Reshaping a nanobody against a bacterial nuclease-like protein

The target was a bacterial protein containing a Phage-Barnase-EndoU-ColicinE5/D-RelE like nuclease 3 domain, and the sequence used may represent only one domain of it.

Target sequence: MENKWIFETVDYKGTPVVLSRDTWHTKAGNDKEGTHPEIRDYLEDVKTTVEAPDLVSRSTRDERSCIFYKLRIGRGVFAGKHLVVVVKYVKETTGLKGYVSTMYISRNVYSKGVQLWPEKKIQTK

Starting binder, a nanobody of 114 residues: QVQLVESGGGLVQVGGSLRLSCVVSGSIPDVYVMGWYRQAPGKRREMVADIGPFGSTNYAGSVKGRFTISRDNAKKTSYLQMNNVKPEDTGVYYCRLVSGKHYWGQGTQVTVSS

Backbone model:
Amino acid sequence: MENKWIFETVDYKGTPVVLSRDTWHTKAGNDKEGTHPEIRDYLEDVKTTVEAPDLVSRSTRDERSCIFYKLRIGRGVFAGKHLVVVVKYVKETTGLKGYVSTMYISRNVYSKGVQLWPEKKIQTK
Amino acid sequence: QVQLVESGGGLVQVGGSLRLSCVVSGSIPDVYVMGWYRQAPGKRREMVADIGPFGSTNYAGSVKGRFTISRDNAKKTSYLQMNNVKPEDTGVYYCRLVSGKHYWGQGTQVTVSS
């Protein structure tokens, strides 16, 4: 089904990541208001956040999920706020593949899990 | 070292057609996205089209139905077929490759004349 994906891209490590039409419509809305309607104008920013995040942490709620952040990307009434994209990774026959499970605008960065990106500093001493 | 080289730009008349090509040289992973972006003078670079590693395509609303993106994985080449071009399609067209790392070509000029 060529139209079931809103986008297909790769994350910062080169792993394929998709956003389904169902997930997008559930969150951003279509004929009904979505659970995160503020995200409606941020579709390209969601894709870019997956491709080039400012911060990635492992989810403490689901070990297969990572939380992607793009900092201070909000516009208008969301100025100074952050974009959050949660990606769940599943092993498939073609390898590891990520599925965007939710996305929203947040005032704060609630990164309680292990930081995966940026990587830890390397000390030579 | 990875390099992206665009070709096929030039002058095209309103309503005409033009085909852009982007050839990737160097070593890259097997999974990547290829895309085309454009920038008119004084404007921000904007997405035109991209194509995922398994063939899913995405288009800016302003070009949907007129432009078609495709790729030849064996040749590591992306194509942008531009049909029914308009003056607002004028700009520098950049090839982009995303594989974890992000690569850009140097751009090819497209000028739509009346």

The site on the target combined strand residues, including Glu8, Thr9, Val10 and Pro16, with helical residues, including Glu44, Lys47, Thr48 and Glu51, and loop residues such as Asn3 and Ala52. Nanobody positions are numbered sequentially, not by an antibody scheme.

Every structure and binding outcome here was computed, and nothing was measured. Each candidate carried one or two swaps in the nanobody and was compared with the incumbent, the best design so far, from which it was made.

Scoring V31L in CDR1 together with R96H in CDR3 suggested much poorer binding. In the starting nanobody, Val31 rested against target Pro16, and Arg96 formed a salt bridge with target Glu51. The candidate could not be placed reliably. Histidine is shorter than arginine and mostly neutral, so a lost bridge was a plausible cause, but the two swaps could not be judged separately.

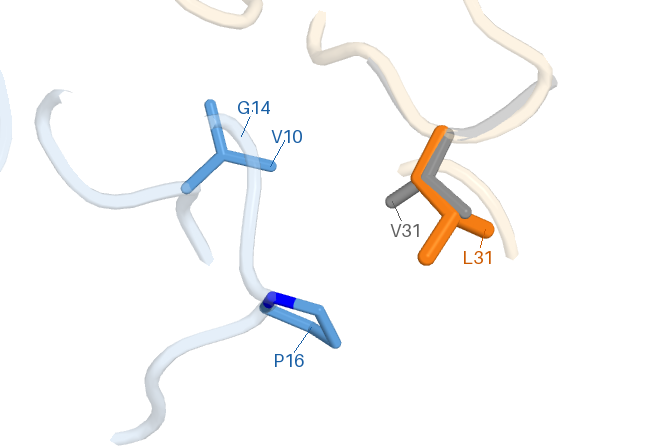
V31L laid onto the earlier pose, with the old side chain in gray, the new one in orange and target Val10, Gly14 and Pro16 in blue. Dashes in these pictures mark polar contacts in a single prediction; the text follows the consensus of the predictions, so the two can differ.

Once P53Q was made in CDR2, the predicted interaction was severely undermined. The proline had packed against target Glu8, and with glutamine no convincing complex emerged. Proline restricts the backbone, so a flexible replacement may have loosened the loop that met the target's strand.

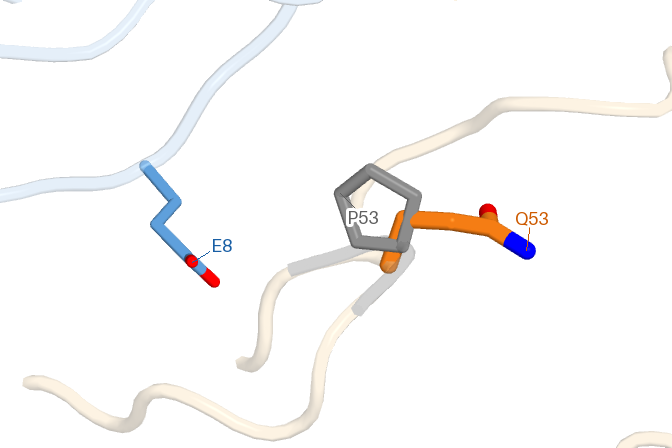
P53Q beside target Glu8.

Predicted affinity following G100W in CDR3 turned out far lower. The glycine had only brushed the target stretch from Val10 to Gly14, and the candidate had no dependable binding position. The largest side chain probably found no room where there had been none at all.

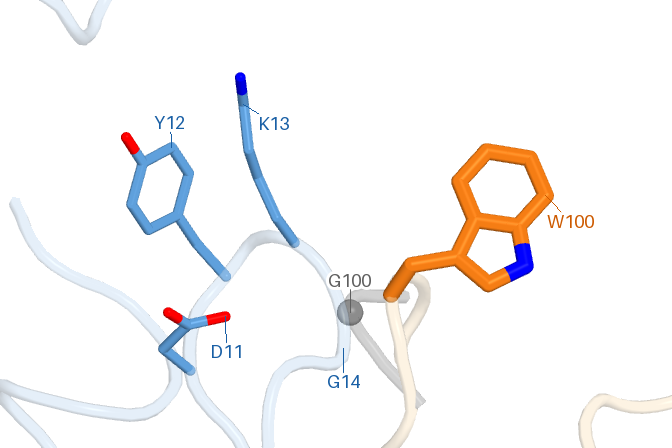
G100W with target Asp11, Tyr12, Lys13 and Gly14.

Scoring P53N pointed to much poorer binding. Proline's contact with target Glu8 again gave way to an uncertain placement. Asparagine is shorter than glutamine, so excess length alone seemed a weaker explanation than added polarity or the loss of the ring.

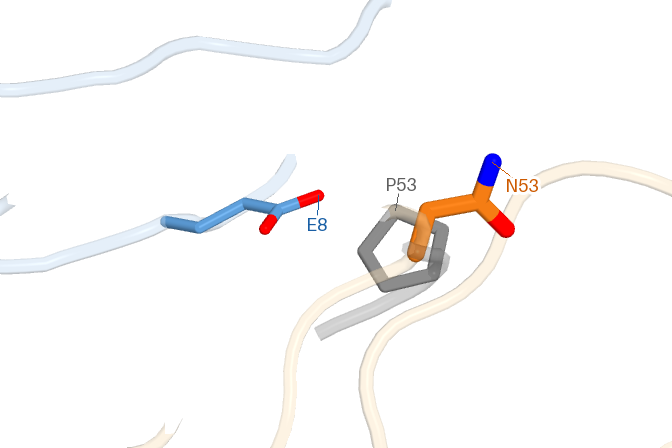
P53N beside target Glu8.

Once S56R was made in CDR2, the modelled interaction was badly weakened. The serine had lain against target Glu8 and hydrogen-bonded to it, partly through backbone atoms. Arginine might seem a natural partner for glutamate, yet no trustworthy pose resulted. Its bulk may have disrupted a close fit that charge attraction could not replace.

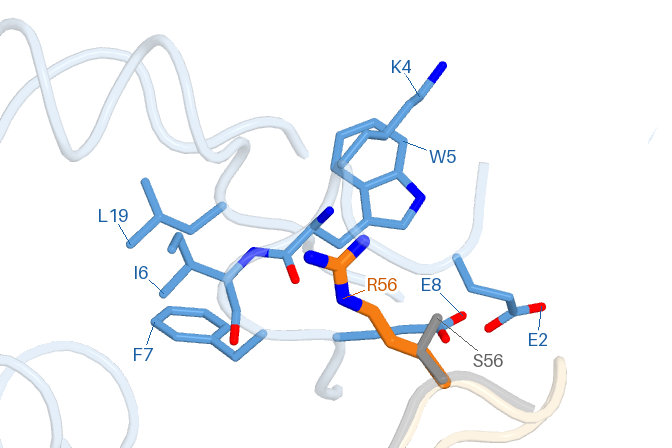
S56R laid onto the earlier pose, among target residues including Trp5, Ile6, Phe7 and Glu8.

Computed affinity following D50Q in CDR2 came out far lower. The aspartate had formed a salt bridge with target Lys47, whereas the candidate lacked a clear binding mode. Glutamine can hydrogen-bond but carries no charge, which suggested that polarity alone was insufficient here.

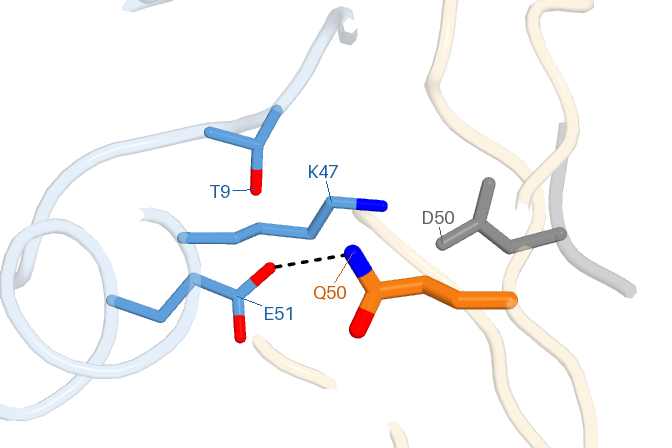
D50Q with target Thr9, Lys47 and Glu51.

Scoring D50I with G100S suggested much poorer binding. Isoleucine removed the charge that had paired with target Lys47, while serine added a side chain where the binder skimmed target Val10 to Gly14. No reliable complex was found. The missing bridge fitted the D50Q result, although the serine may also have contributed.

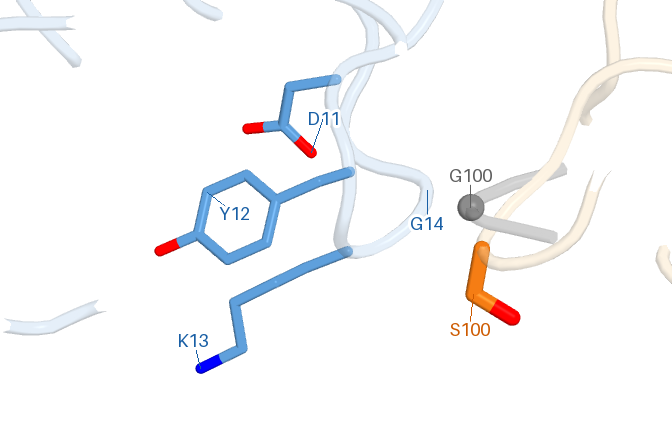
G100S laid onto the earlier pose, near target Asp11, Tyr12, Lys13 and Gly14.

With P53V in place, the predicted interaction was undermined, though less severely than with glutamine or asparagine. The pose was too uncertain to show whether packing on target Glu8 survived. Compact, nonpolar valine may have imitated part of proline's surface without supplying its backbone constraint. The starting design remained the incumbent.

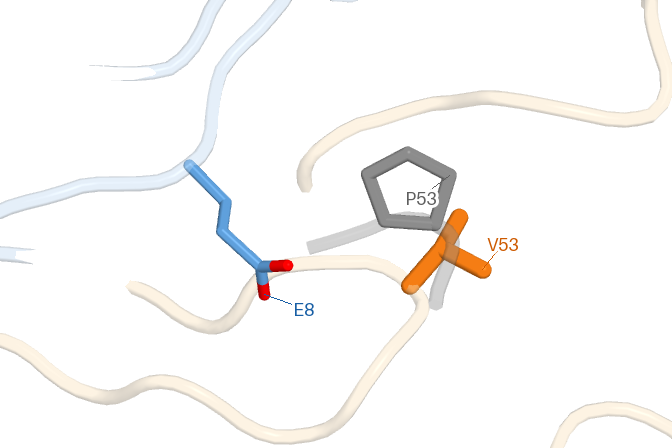
P53V beside target Glu8.

Predicted affinity following V33A in CDR1 turned out higher. Valine had pressed against target Thr9 and Val10, whereas alanine only grazed these and Glu8. Meanwhile, binder Pro53 gained packing on target Thr9, and binder Gly55 gained a backbone hydrogen bond to target Glu8. Trimming one side chain apparently let the neighboring loop settle against the strand. This candidate became the incumbent.

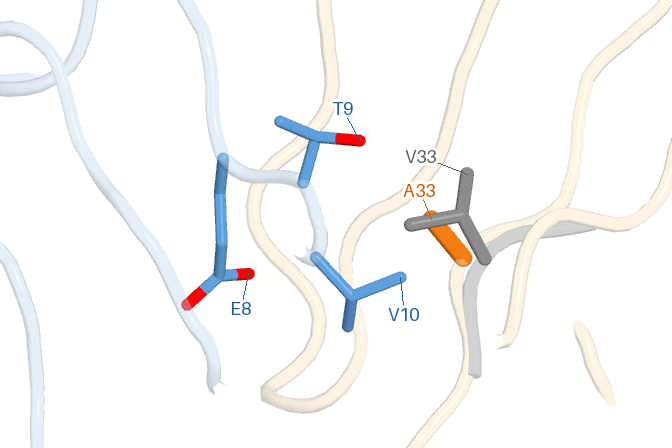
V33A with target Glu8, Thr9 and Val10.

Scoring R96G suggested poorer binding. Arginine had bridged to target Glu51 while sitting near the like-charged target Lys47, and glycine made no lasting contact. Binder Gly100 gained a backbone hydrogen bond with target Asp11, and binder His102 exchanged its bond to the backbone of target Glu51 for another with that residue, but the new Pro53 and Gly55 contacts in CDR2 vanished. The bridge seemed worth more than relief from the nearby repulsion.

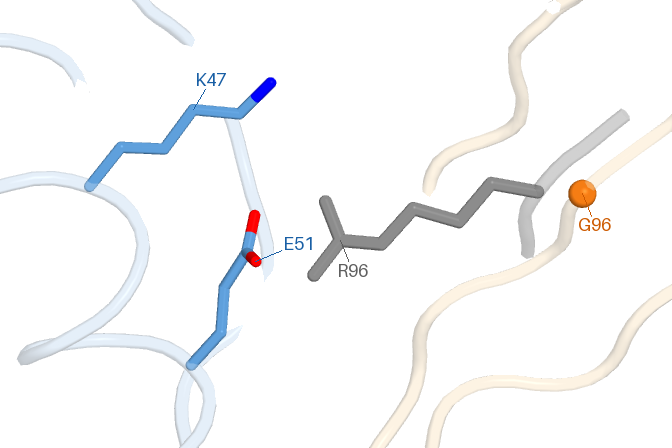
R96G with target Lys47 and Glu51.

Once G52H was made in CDR2, the modelled interaction was severely undermined. The glycine had lightly touched target Glu8, and the histidine version could not be positioned with confidence. A ring here probably crowded the approach to the strand or distorted the loop.

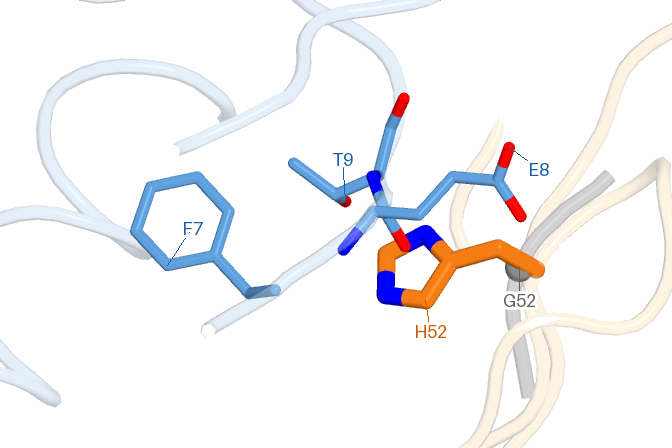
G52H laid onto the earlier pose, by target Phe7, Glu8 and Thr9.

Expected affinity following S99F in CDR3 was about unchanged. Serine had skimmed target Val10 and Gly14, and phenylalanine merely skimmed Val10, apparently finding no pocket to fill. Elsewhere, binder Tyr37 gained packing on target Glu44, while binder His102 met target Thr48 and rearranged its hydrogen bond to Glu51. These shifts brought no net benefit, and the incumbent stayed.

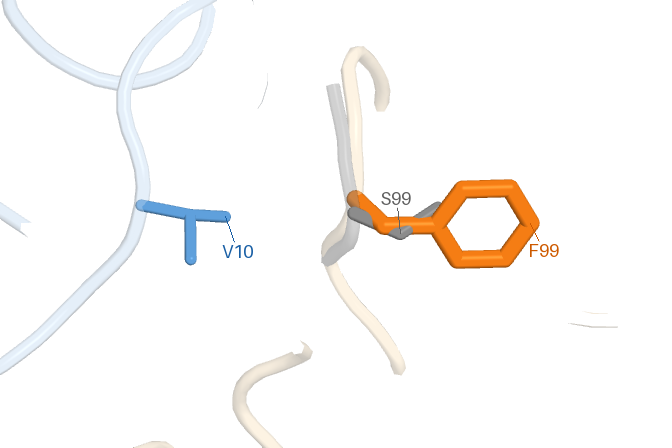
S99F beside target Val10.

Scoring V31I in CDR1 with V98A in CDR3 suggested better binding. Binder position 31 went from packing on target Pro16 to light contact with Val10, Gly14 and Pro16. Position 98 stopped packing on target Val10 but stayed against Glu51. Elsewhere, binder Ala33 settled on target Thr9, binder Tyr37 met target Glu44, and binder Ser56 hydrogen-bonded to target Asn3, although binder His102 lost its bond to the backbone of target Glu51. The whole face may have seated better, but neither swap could be credited alone. Both passed into the new incumbent.

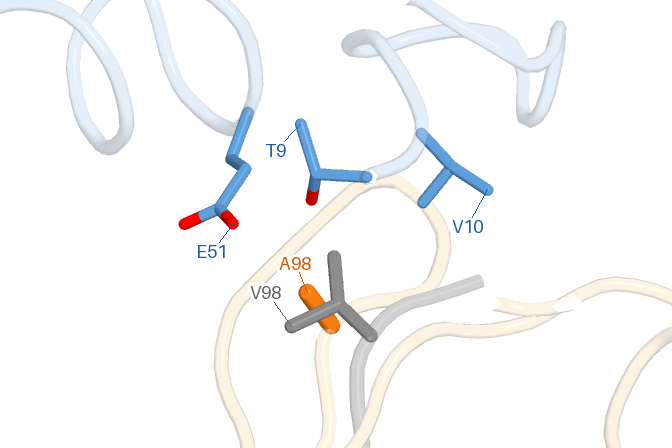
V98A with target Thr9, Val10 and Glu51.

Once H102I was made in CDR3, the predicted interaction was greatly strengthened. Histidine had packed against target Thr48 and Glu51 and hydrogen-bonded to the latter. Isoleucine gave up that bond, kept the packing and extended it to target Ala52. The methyl groups of threonine and alanine, with glutamate's carbon stem, probably offered a nonpolar patch better suited to isoleucine. The swap was carried forward.

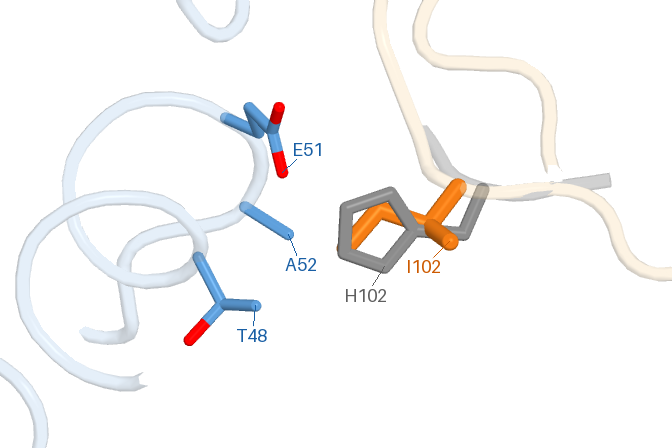
H102I with target Thr48, Glu51 and Ala52.

Computed affinity following S56D turned out far lower. Serine had hydrogen-bonded to target Asn3 and held target Glu8 through packing and a backbone bond, while aspartate left the placement unresolved. Repulsion from Glu8 was plausible, but since arginine had also fared badly, the position more likely needed something small and uncharged.

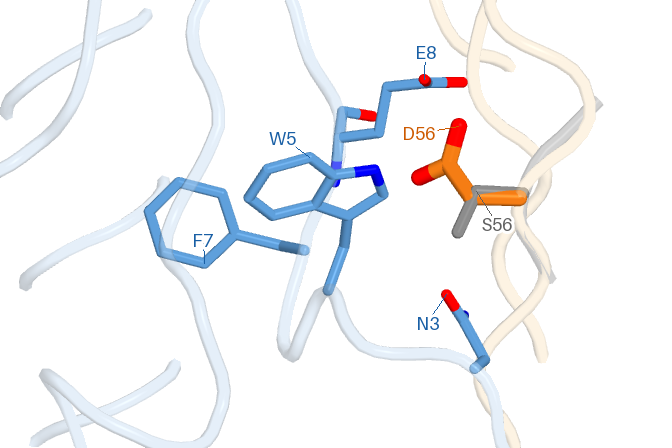
S56D laid onto the earlier pose, with target Asn3, Trp5, Phe7 and Glu8.

Scoring R96Y with G100H indicated much poorer predicted binding. The pair removed the salt bridge to target Glu51 and put a ring where glycine had grazed target Val10, Asp11, Tyr12 and Glu51. No credible pose remained. Single swaps at both positions had already hurt, so either could have been responsible.

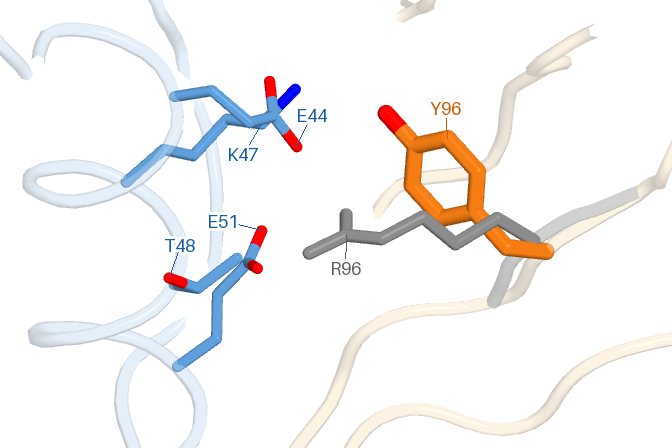
R96Y laid onto the earlier pose, facing target Glu44, Lys47, Thr48 and Glu51.

Once G55S was made in CDR2, the modelled interaction was preserved much as in the incumbent. Serine kept glycine's backbone hydrogen bond to target Glu8. Such a bond needs no particular side chain, which may explain why a small addition was tolerated without helping. The swap was not kept.

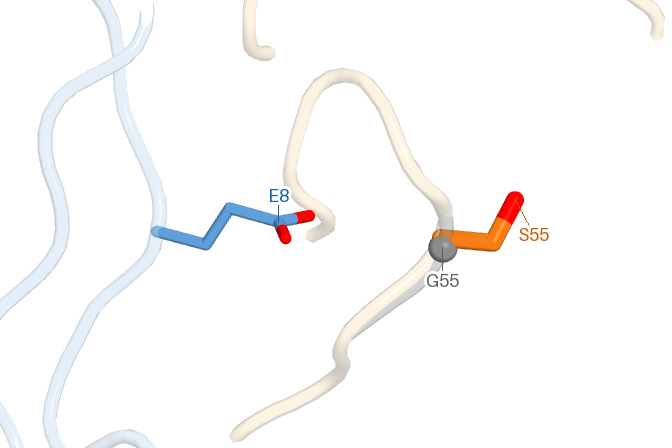
G55S beside target Glu8.

Predicted affinity following R96I was far lower. Isoleucine lost the bridge to target Glu51 and found no stable contact of its own. Binder Ser56 gained a hydrogen bond to target Glu8, but binder Asn58 lost one to the backbone of target Trp5. Every replacement for Arg96 had given up its firm positive charge, a likely common cause, though the contacts did not clearly explain why isoleucine fared worse than glycine.

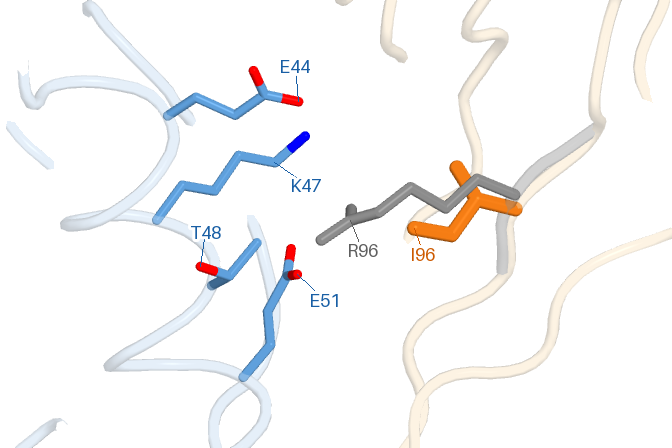
R96I with target Glu44, Lys47, Thr48 and Glu51.

The best design overall carried V31I, V33A, V98A and H102I. It had a confidently modelled interface and was predicted to bind far better than the starting nanobody.

Final sequence: QVQLVESGGGLVQVGGSLRLSCVVSGSIPDIYAMGWYRQAPGKRREMVADIGPFGSTNYAGSVKGRFTISRDNAKKTSYLQMNNVKPEDTGVYYCRLASGKIYWGQGTQVTVSS

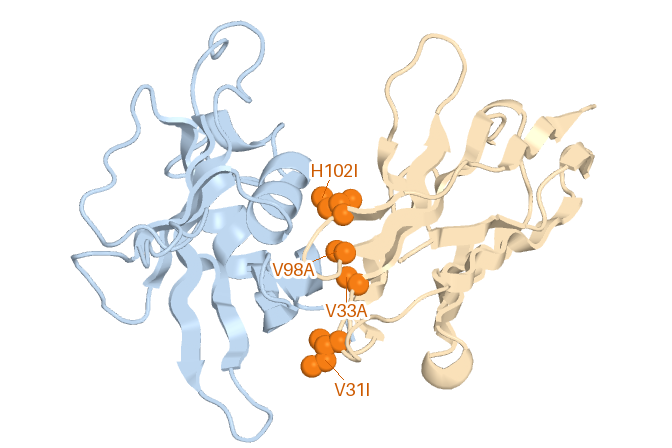
The whole final complex, with the target in pale blue, the binder in pale orange and the side chains changed from the start as orange spheres.

Along the target's strand, the predictions favored a closely fitting CDR2. Binder Pro53 and Phe54 covered target Glu8, Thr9 and Pro16, and binder residues 54 to 56 made backbone hydrogen bonds to Glu8. Binder Thr57 and Asn58, never varied, extended the bonding to target Asn3, Trp5, Ile6 and Arg21. The loop did best with glycine at 52, proline at 53 and serine at 56, and accepted glycine or serine at 55.

Along the helix, they favored complementary charges, with binder Asp50 opposite target Lys47 and binder Arg96 opposite target Glu51, accompanied by hydrogen bonds from framework Tyr37 to target Glu44 and Lys47. Predicted gains came from nonpolar isoleucine at binder position 102, small alanine at 33, and the pairing of Ile31 with Ala98. The changes to avoid were removing either salt bridge, replacing the proline, placing a charge at 56, and putting bulky rings on the glycines at 52 and 100.